The target was a thioredoxin family protein from Micrococcales, or possibly one domain of it: MDVTVLYFAGCPSWRTTVERVHMAAEQASVPVEVTTLAVETIEEAQRVGFAGSPTVWLEGTDPFGQPDAVPALACRVYATADGMAGSPTVRQLADALRQRAA

The starting design was a 68-residue minibinder: SRARRRYLRRLRSALRRYERLMAILAEQVREKRARGDREGADHYLFLHGELQVARRQALAEYRRVAAA

Folding the sequences together gives this model.
């Protein structure tokens, strides 16, 4: 499964997100190939549909996408079972990987 | 046009969502401070600031599209 982690360098959580993708892939037993993509300008964010850092694409689709998502060159906020966070949890990523692979 | 109106509606919806999330985070900052969780409060304050950045970007885009 191709996984892309899009990030804005001003938001350091993306490194944690990459680590969590690998952990989630192991837990879900879903083989992944992870690529990172830096988004440096609002124009780039608009062109690719970057909804804030980090963004995770599974086979080119954002499993955490909102219906009203708009481009943003900023840190992204995720709602998790443990509250608001700057990255999806391992459990959220594992669930998304399993759902995509099914 | 239909596409322009849909995009403006999406931007307004995103703005409302950012404002709602910022209000939740502000409340959570107060709760975390009350129980002595300074690190958690600082983290939520940081996330609140990042939502403000995203909100300003969406507002600027809304104004640009509405004026076009």
């Amino acid at each position: 499964m191709d996984v892309t982690v899009l990030y804005f360098a001003g938001c350091p959580s993306w490194r944690t997100t990459v680590e969590r993708v690998h952990m989630a892939a192991e837990q879900a037993s879903v083989p992944v190939e992870v690529t990172t993509l830096a988004v440096e300008t609002i124009e780039e964010a608009q062109r690719v549909g970057f909804a804030g850092s980090p963004t995770v694409w599974l086979e080119g689709t954002d499993p955490f996408g909102q219906p009203d998502a708009v481009p943003a060159l900023a840190c992204r906020v995720y709602a998790t079972a443990d509250g608001m966070a700057g990255s999806p949890t391992v459990r959220q990523l594992a669930d998304a990987l399993r759902q995509r692979a099914a | 046009s239909r596409a322009r109106r849909r995009y403006l509606r999406r931007l307004r919806s995103a703005l409302r969502r950012y404002e709602r999330l910022m209000a939740i985070l502000a409340e959570q900052v107060r709760e975390k401070r009350a129980r002595g969780d300074r690190e958690g409060a600082d983290h939520y304050l940081f996330l609140h600031g990042e939502l403000q950045v995203a909100r300003r970007q969406a507002l600027a885009e809304y104004r640009r599209v509405a004026a076009a």

The site consisted mostly of target loops, chiefly the stretch from Q66 to G86. Binder helix 1 set R10, S13 and R17 around the acidic target D68, L11 and A14 against target V70, and L21 and L25 against target M84. Binder helix 2 covered target L73, A74, C75 and V77 and also reached target M84, with Y44, E50 and Q57 hydrogen-bonding to the target backbone.

All structures and effects on binding described here were computed rather than measured. Each mutant was made from, and compared with, the best design up to that point, called the template. Below, residues belong to the binder unless assigned to the target.

## Mutant 1: L21E

With L21E in helix 1, the modelled interface improved. The leucine had touched only target M84, whereas the glutamate lay against both target M84 and V77. Its longer chain may bridge these nonpolar residues while leaving the charged tip in solvent. Helix 2 contacts also shifted: F46 gained target P12, L47 traded target M84 for G86, and Y44 lost its packing and backbone hydrogen bond with target M84. L21E was carried forward.

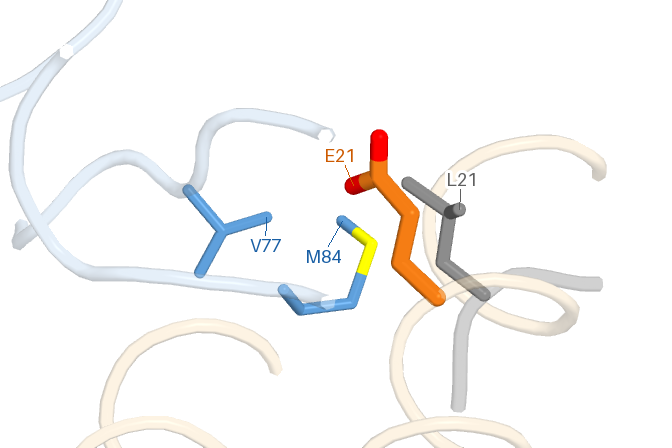
L21E beside target V77 and M84, with the old side chain in gray, the new one in orange and target residues in blue. Each close-up shows one of several predicted models, with close polar atoms joined by dashes; the text follows the consensus of the predictions, so the two can differ.

## Mutant 2: R17N

R17N ranked far worse than the template. The helix 1 arginine had rested against target Q66 and D68 and formed a salt bridge with the latter. The mutant could not be placed reliably on the target, plausibly because the short, neutral asparagine cannot replace that charge pair.

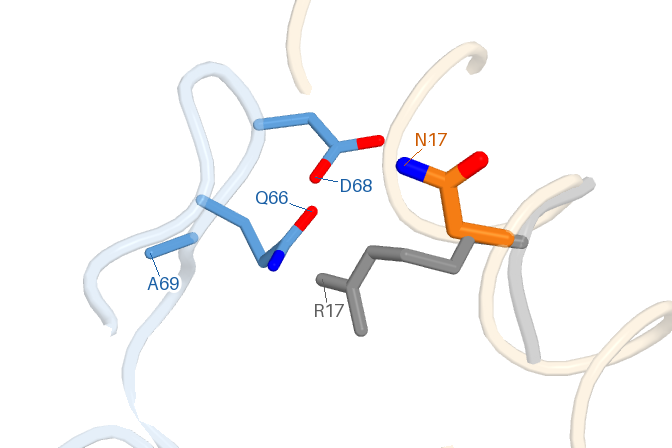
R17N, overlaid on the template's pose, with target Q66, D68 and A69.

## Mutant 3: L47H

Computed binding went down sharply with L47H. In the template, this helix 2 leucine sat against target V77 and G86, but the histidine mutant had no dependable binding geometry. A polar, rigid ring probably suits this nonpolar spot less well than an aliphatic side chain does.

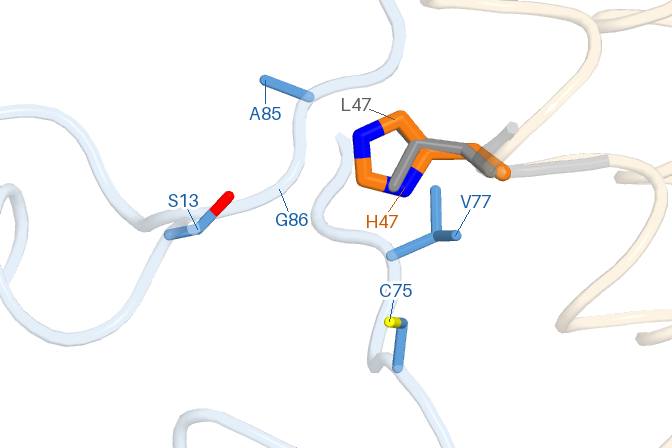
L47H with target S13, C75, V77, A85 and G86.

## Mutant 4: F46R

The F46R mutant was predicted to bind much more weakly. The phenylalanine, on helix 2, had covered target P12 and C75, and with arginine the binder's placement became uncertain. Proline and cysteine both pack well on aromatic rings, so a flexible, charged side chain was presumably a poor substitute.

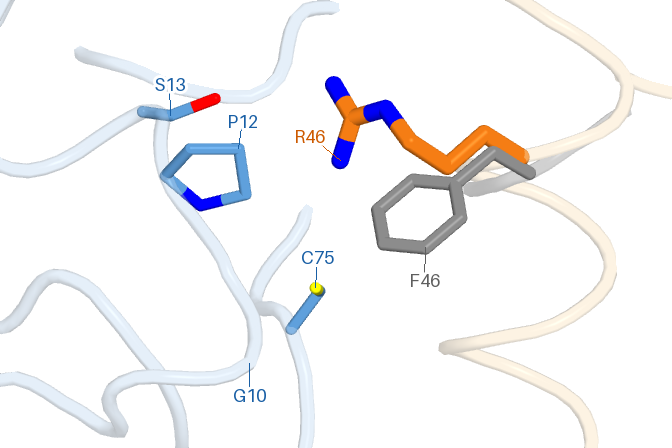
F46R with target G10, P12, S13 and C75.

## Mutant 5: E50Q

E50Q in helix 2 was computed to be favorable. Glutamate and glutamine both lay against target C75 and hydrogen-bonded to its backbone, so the contacts alone did not explain the gain. One possibility is that a neutral amide costs less to withdraw from water than a carboxylate, while still satisfying the backbone. The template became L21E+E50Q.

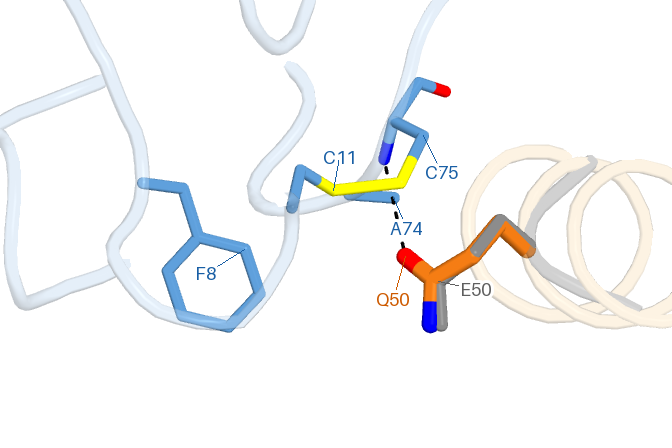
E50Q with target F8, C11, A74 and C75.

## Mutant 6: E21N

E21N made the modelled interface deteriorate greatly. Asparagine kept the contact with target M84 but no longer reached target V77. Elsewhere, F46 lost target P12 and Y18 gained target V70. Since leucine had also missed target V77, the advantage of glutamate seemed to lie in its reach or charge rather than in polarity alone.

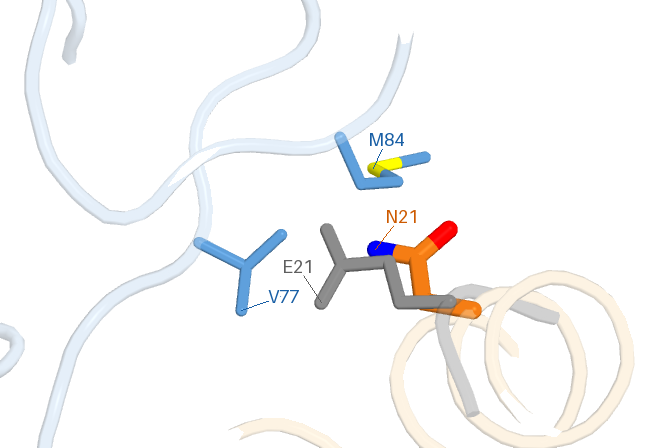
E21N with target V77 and M84.

## Mutant 7: A41G

A41G left computed binding essentially unchanged. Neither alanine nor glycine at this helix 2 position made a persistent contact with the target. Glycine generally destabilizes helices, but no such cost was evident in the ranking. The template kept its alanine.

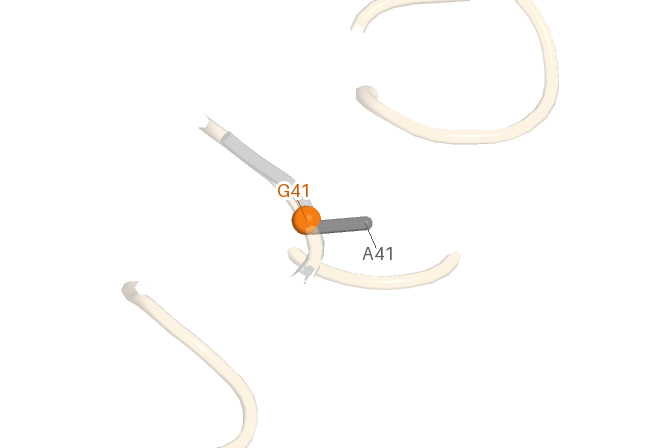
A41G, with no target residue near enough to be drawn.

## Mutant 8: Q57N

Q57N was computed to be strongly unfavorable. The helix 2 glutamine had leaned on target L73 and hydrogen-bonded to its backbone. Asparagine carries the same amide on a chain one methylene shorter, and it made no lasting target contact, apparently for lack of reach. V53 also lost target A74, and a new contact between Q28 and target M84 did not compensate.

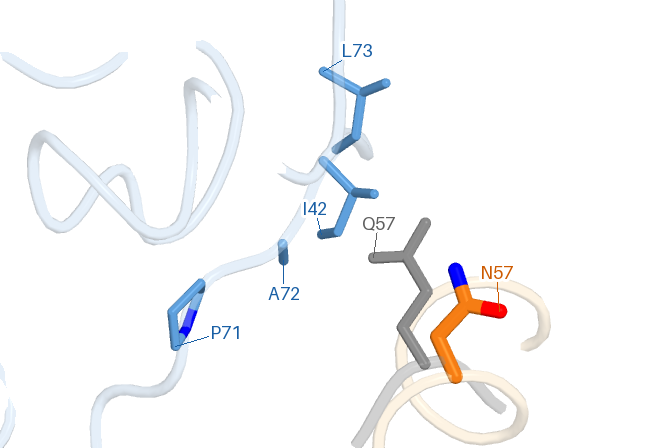
Q57N with target I42, P71, A72 and L73.

## Mutant 9: V53L

The V53L mutant ranked about level with the template. Leucine met target A74 from helix 2 just as valine had, and its extra carbon found no new partner. Either aliphatic residue appeared adequate here, and valine was retained.

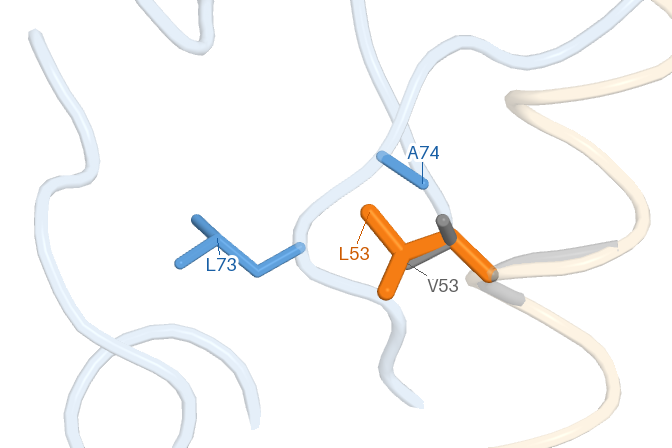
V53L with target L73 and A74.

## Mutant 10: L25R

With L25R, the binder was predicted to bind far more weakly. The helix 1 leucine had made a hydrophobic contact with target M84, and no well-defined complex emerged for the arginine mutant. A long, charged side chain was probably hard to accommodate beside the methionine.

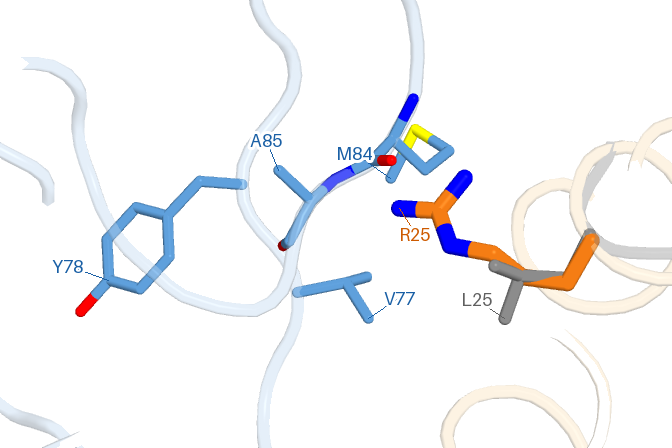
L25R, overlaid on the template's pose, with target V77, Y78, M84 and A85.

## Mutant 11: A14Y

A14Y sent computed binding steeply down. The alanine methyl group had fitted against target V70, and the tyrosine mutant's position on the target was unresolved. Helix 1 likely passes too close to the target loop here to admit an aromatic ring.

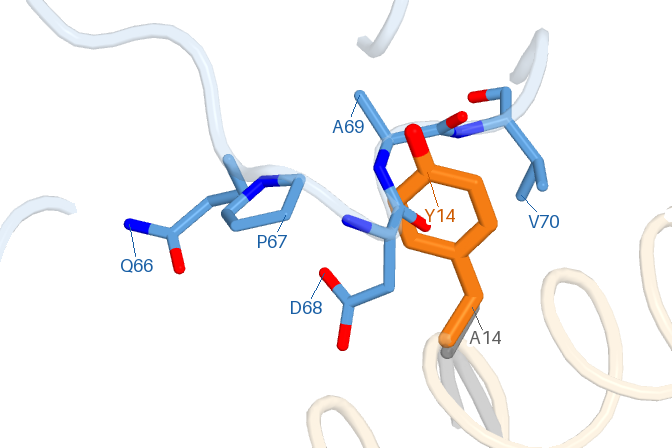
A14Y, overlaid on the template's pose, with target Q66, P67, D68, A69 and V70.

## Mutant 12: F46N

F46N ranked worse than the template. Asparagine gave up the ring's contacts with target P12 and C75 and formed no stable ones of its own. One helical turn away, Q50 lost its hydrogen bond to the target C75 backbone. Together with F46R, this suggested that position 46 needs a broad nonpolar surface, which may also steady the neighboring hydrogen bond.

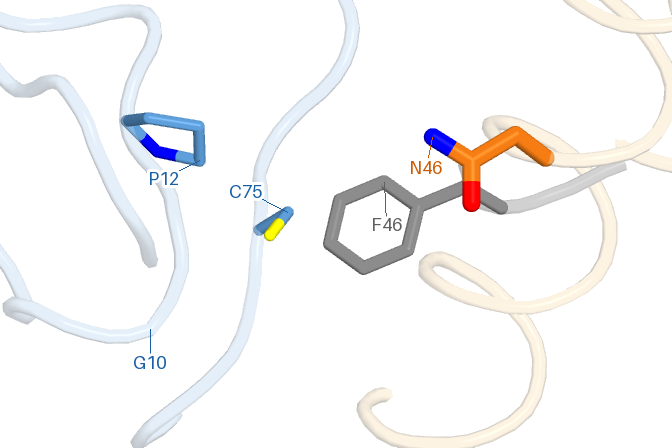
F46N with target G10, P12 and C75.

## Mutant 13: Q57M

Under Q57M, the modelled interface deteriorated markedly. Methionine kept the packing on target L73 and extended it to target I42 and A72. However, the hydrogen bond to the target L73 backbone disappeared, as did the contact between V53 and target A74. Q57N had suffered the same losses, suggesting that they mattered more than the added nonpolar contact.

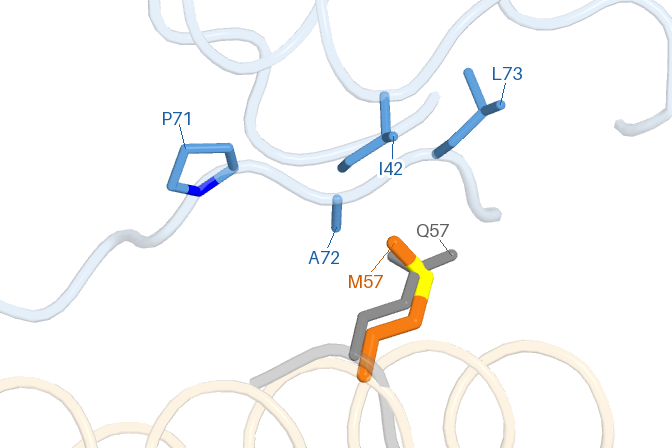
Q57M with target I42, P71, A72 and L73.

## Mutant 14: A14T

A14T was computed to be highly unfavorable. Threonine stayed on target V70 and added a hydrogen bond to the target D68 backbone, while L47 gained target A85. However, R10 and R17 both lost their packing on target D68, and E21 lost target V77. As with tyrosine, extra bulk probably disturbed the seating of helix 1, at a cost that the new hydrogen bond could not repay.

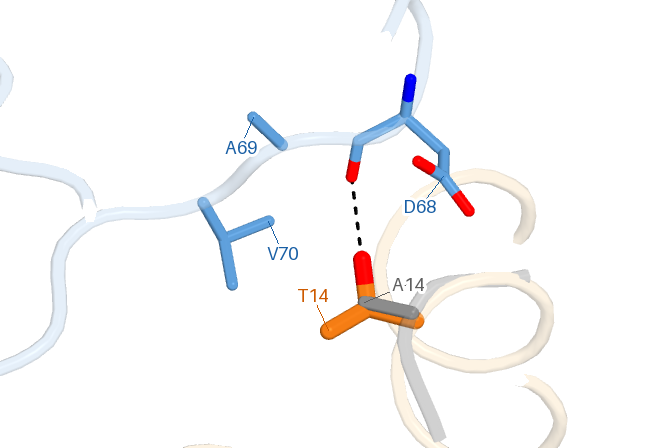
A14T with target D68, A69 and V70.

## Mutant 15: L25F

The L25F mutant ranked far worse. Phenylalanine touched target V77 as well as M84, and R17 gained a hydrogen bond to target Q66. At the same time, E21 lost both target V77 and M84, and L47 lost target V77. The ring appeared to crowd out its neighbors. Arginine had also fared badly here, consistent with a space suited to a nonpolar residue of moderate size.

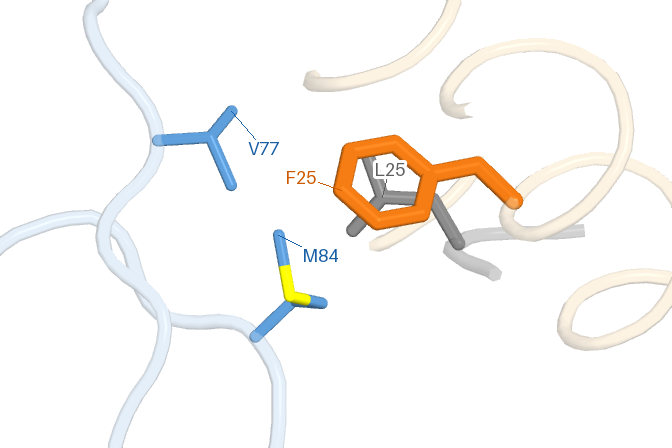
L25F with target V77 and M84.

## Mutant 16: L15M

The L15M mutant was predicted to bind more tightly. Neither residue at this helix 1 position engaged the target consistently, but Q28, farther along the binder, gained a contact with target M84. The effect was presumably indirect, perhaps a small adjustment in how the helices pack, although the contacts did not establish a mechanism. L15M joined the template.

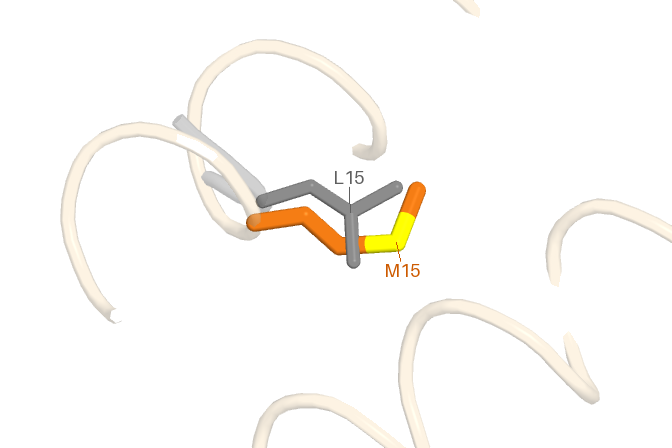
L15M, with no target residue near enough to be drawn.

## Mutant 17: Q57M

When Q57M was made in the template containing M15, computed binding again went far down. Methionine lay against target I42 and L73, but lacked the glutamine's hydrogen bond to the target L73 backbone, and V53 once more parted from target A74. The same pattern in both backgrounds supported a need for a long polar side chain at position 57.

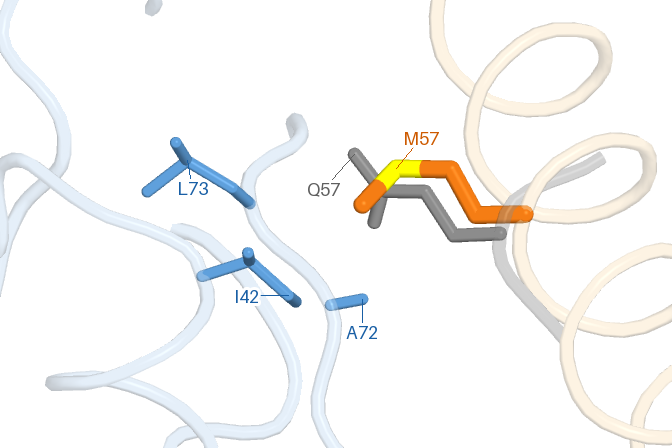
Q57M with target I42, A72 and L73.

## Mutant 18: L11R

L11R ranked much worse than the template. The helix 1 leucine had joined A14 in covering target V70, and the arginine mutant yielded no trustworthy model of the complex. Placing a charge in this small hydrophobic cluster was the likely cause.

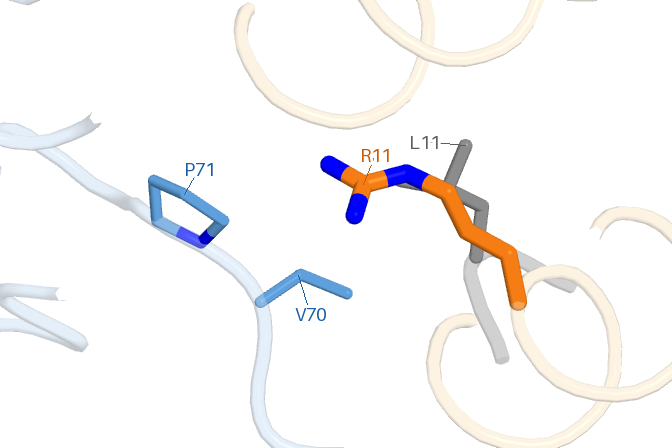
L11R, overlaid on the template's pose, with target V70 and P71.

## The resulting design

The best design overall was L15M+L21E+E50Q: SRARRRYLRRLRSAMRRYEREMAILAEQVREKRARGDREGADHYLFLHGQLQVARRQALAEYRRVAAA

It ranked far better than the starting design, and its interface was predicted with confidence. Target M84 was now surrounded by E21, I24, L25 and Q28. Q28 also touched target G83 and hydrogen-bonded to the target M84 backbone, while Y44 no longer took part.

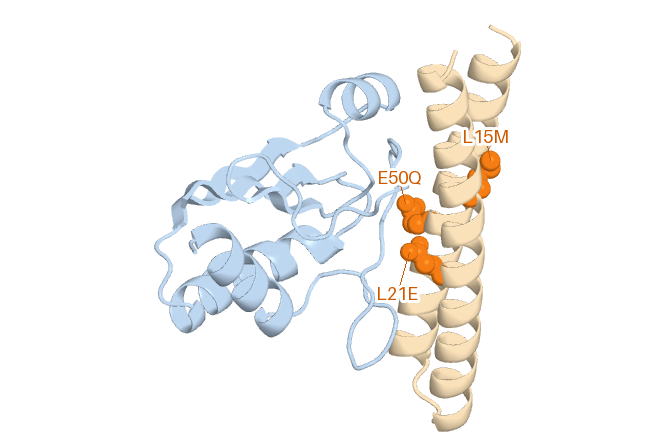
The whole final complex, with the target in pale blue, the binder in pale orange and side chains that differ from the start as orange spheres.

On helix 1, the predictions favored arginine at 17 to pair with target D68, flanked by R10 and S13, which were not varied. Target V70 was best served by leucine at 11 and a small alanine at 14. Around target V77 and M84, the preferred residues were a long glutamate at 21 and a medium-sized, nonpolar leucine at 25. Away from the contact surface, methionine was preferred to leucine at 15.

On helix 2, they favored an aromatic ring at 46 over target P12 and C75, and leucine at 47 against target V77. Glutamines at 50 and 57 supplied neutral amides long enough to hydrogen-bond to the backbone of target C75 and L73. Position 53 accepted valine or leucine, and position 41 alanine or glycine.

The predictions argued against charged or polar replacements at the hydrophobic positions 11, 25, 46 and 47, extra bulk at 14 and 25, shorter side chains at 17, 21 and 57, and trading the hydrogen bond at 57 for nonpolar packing.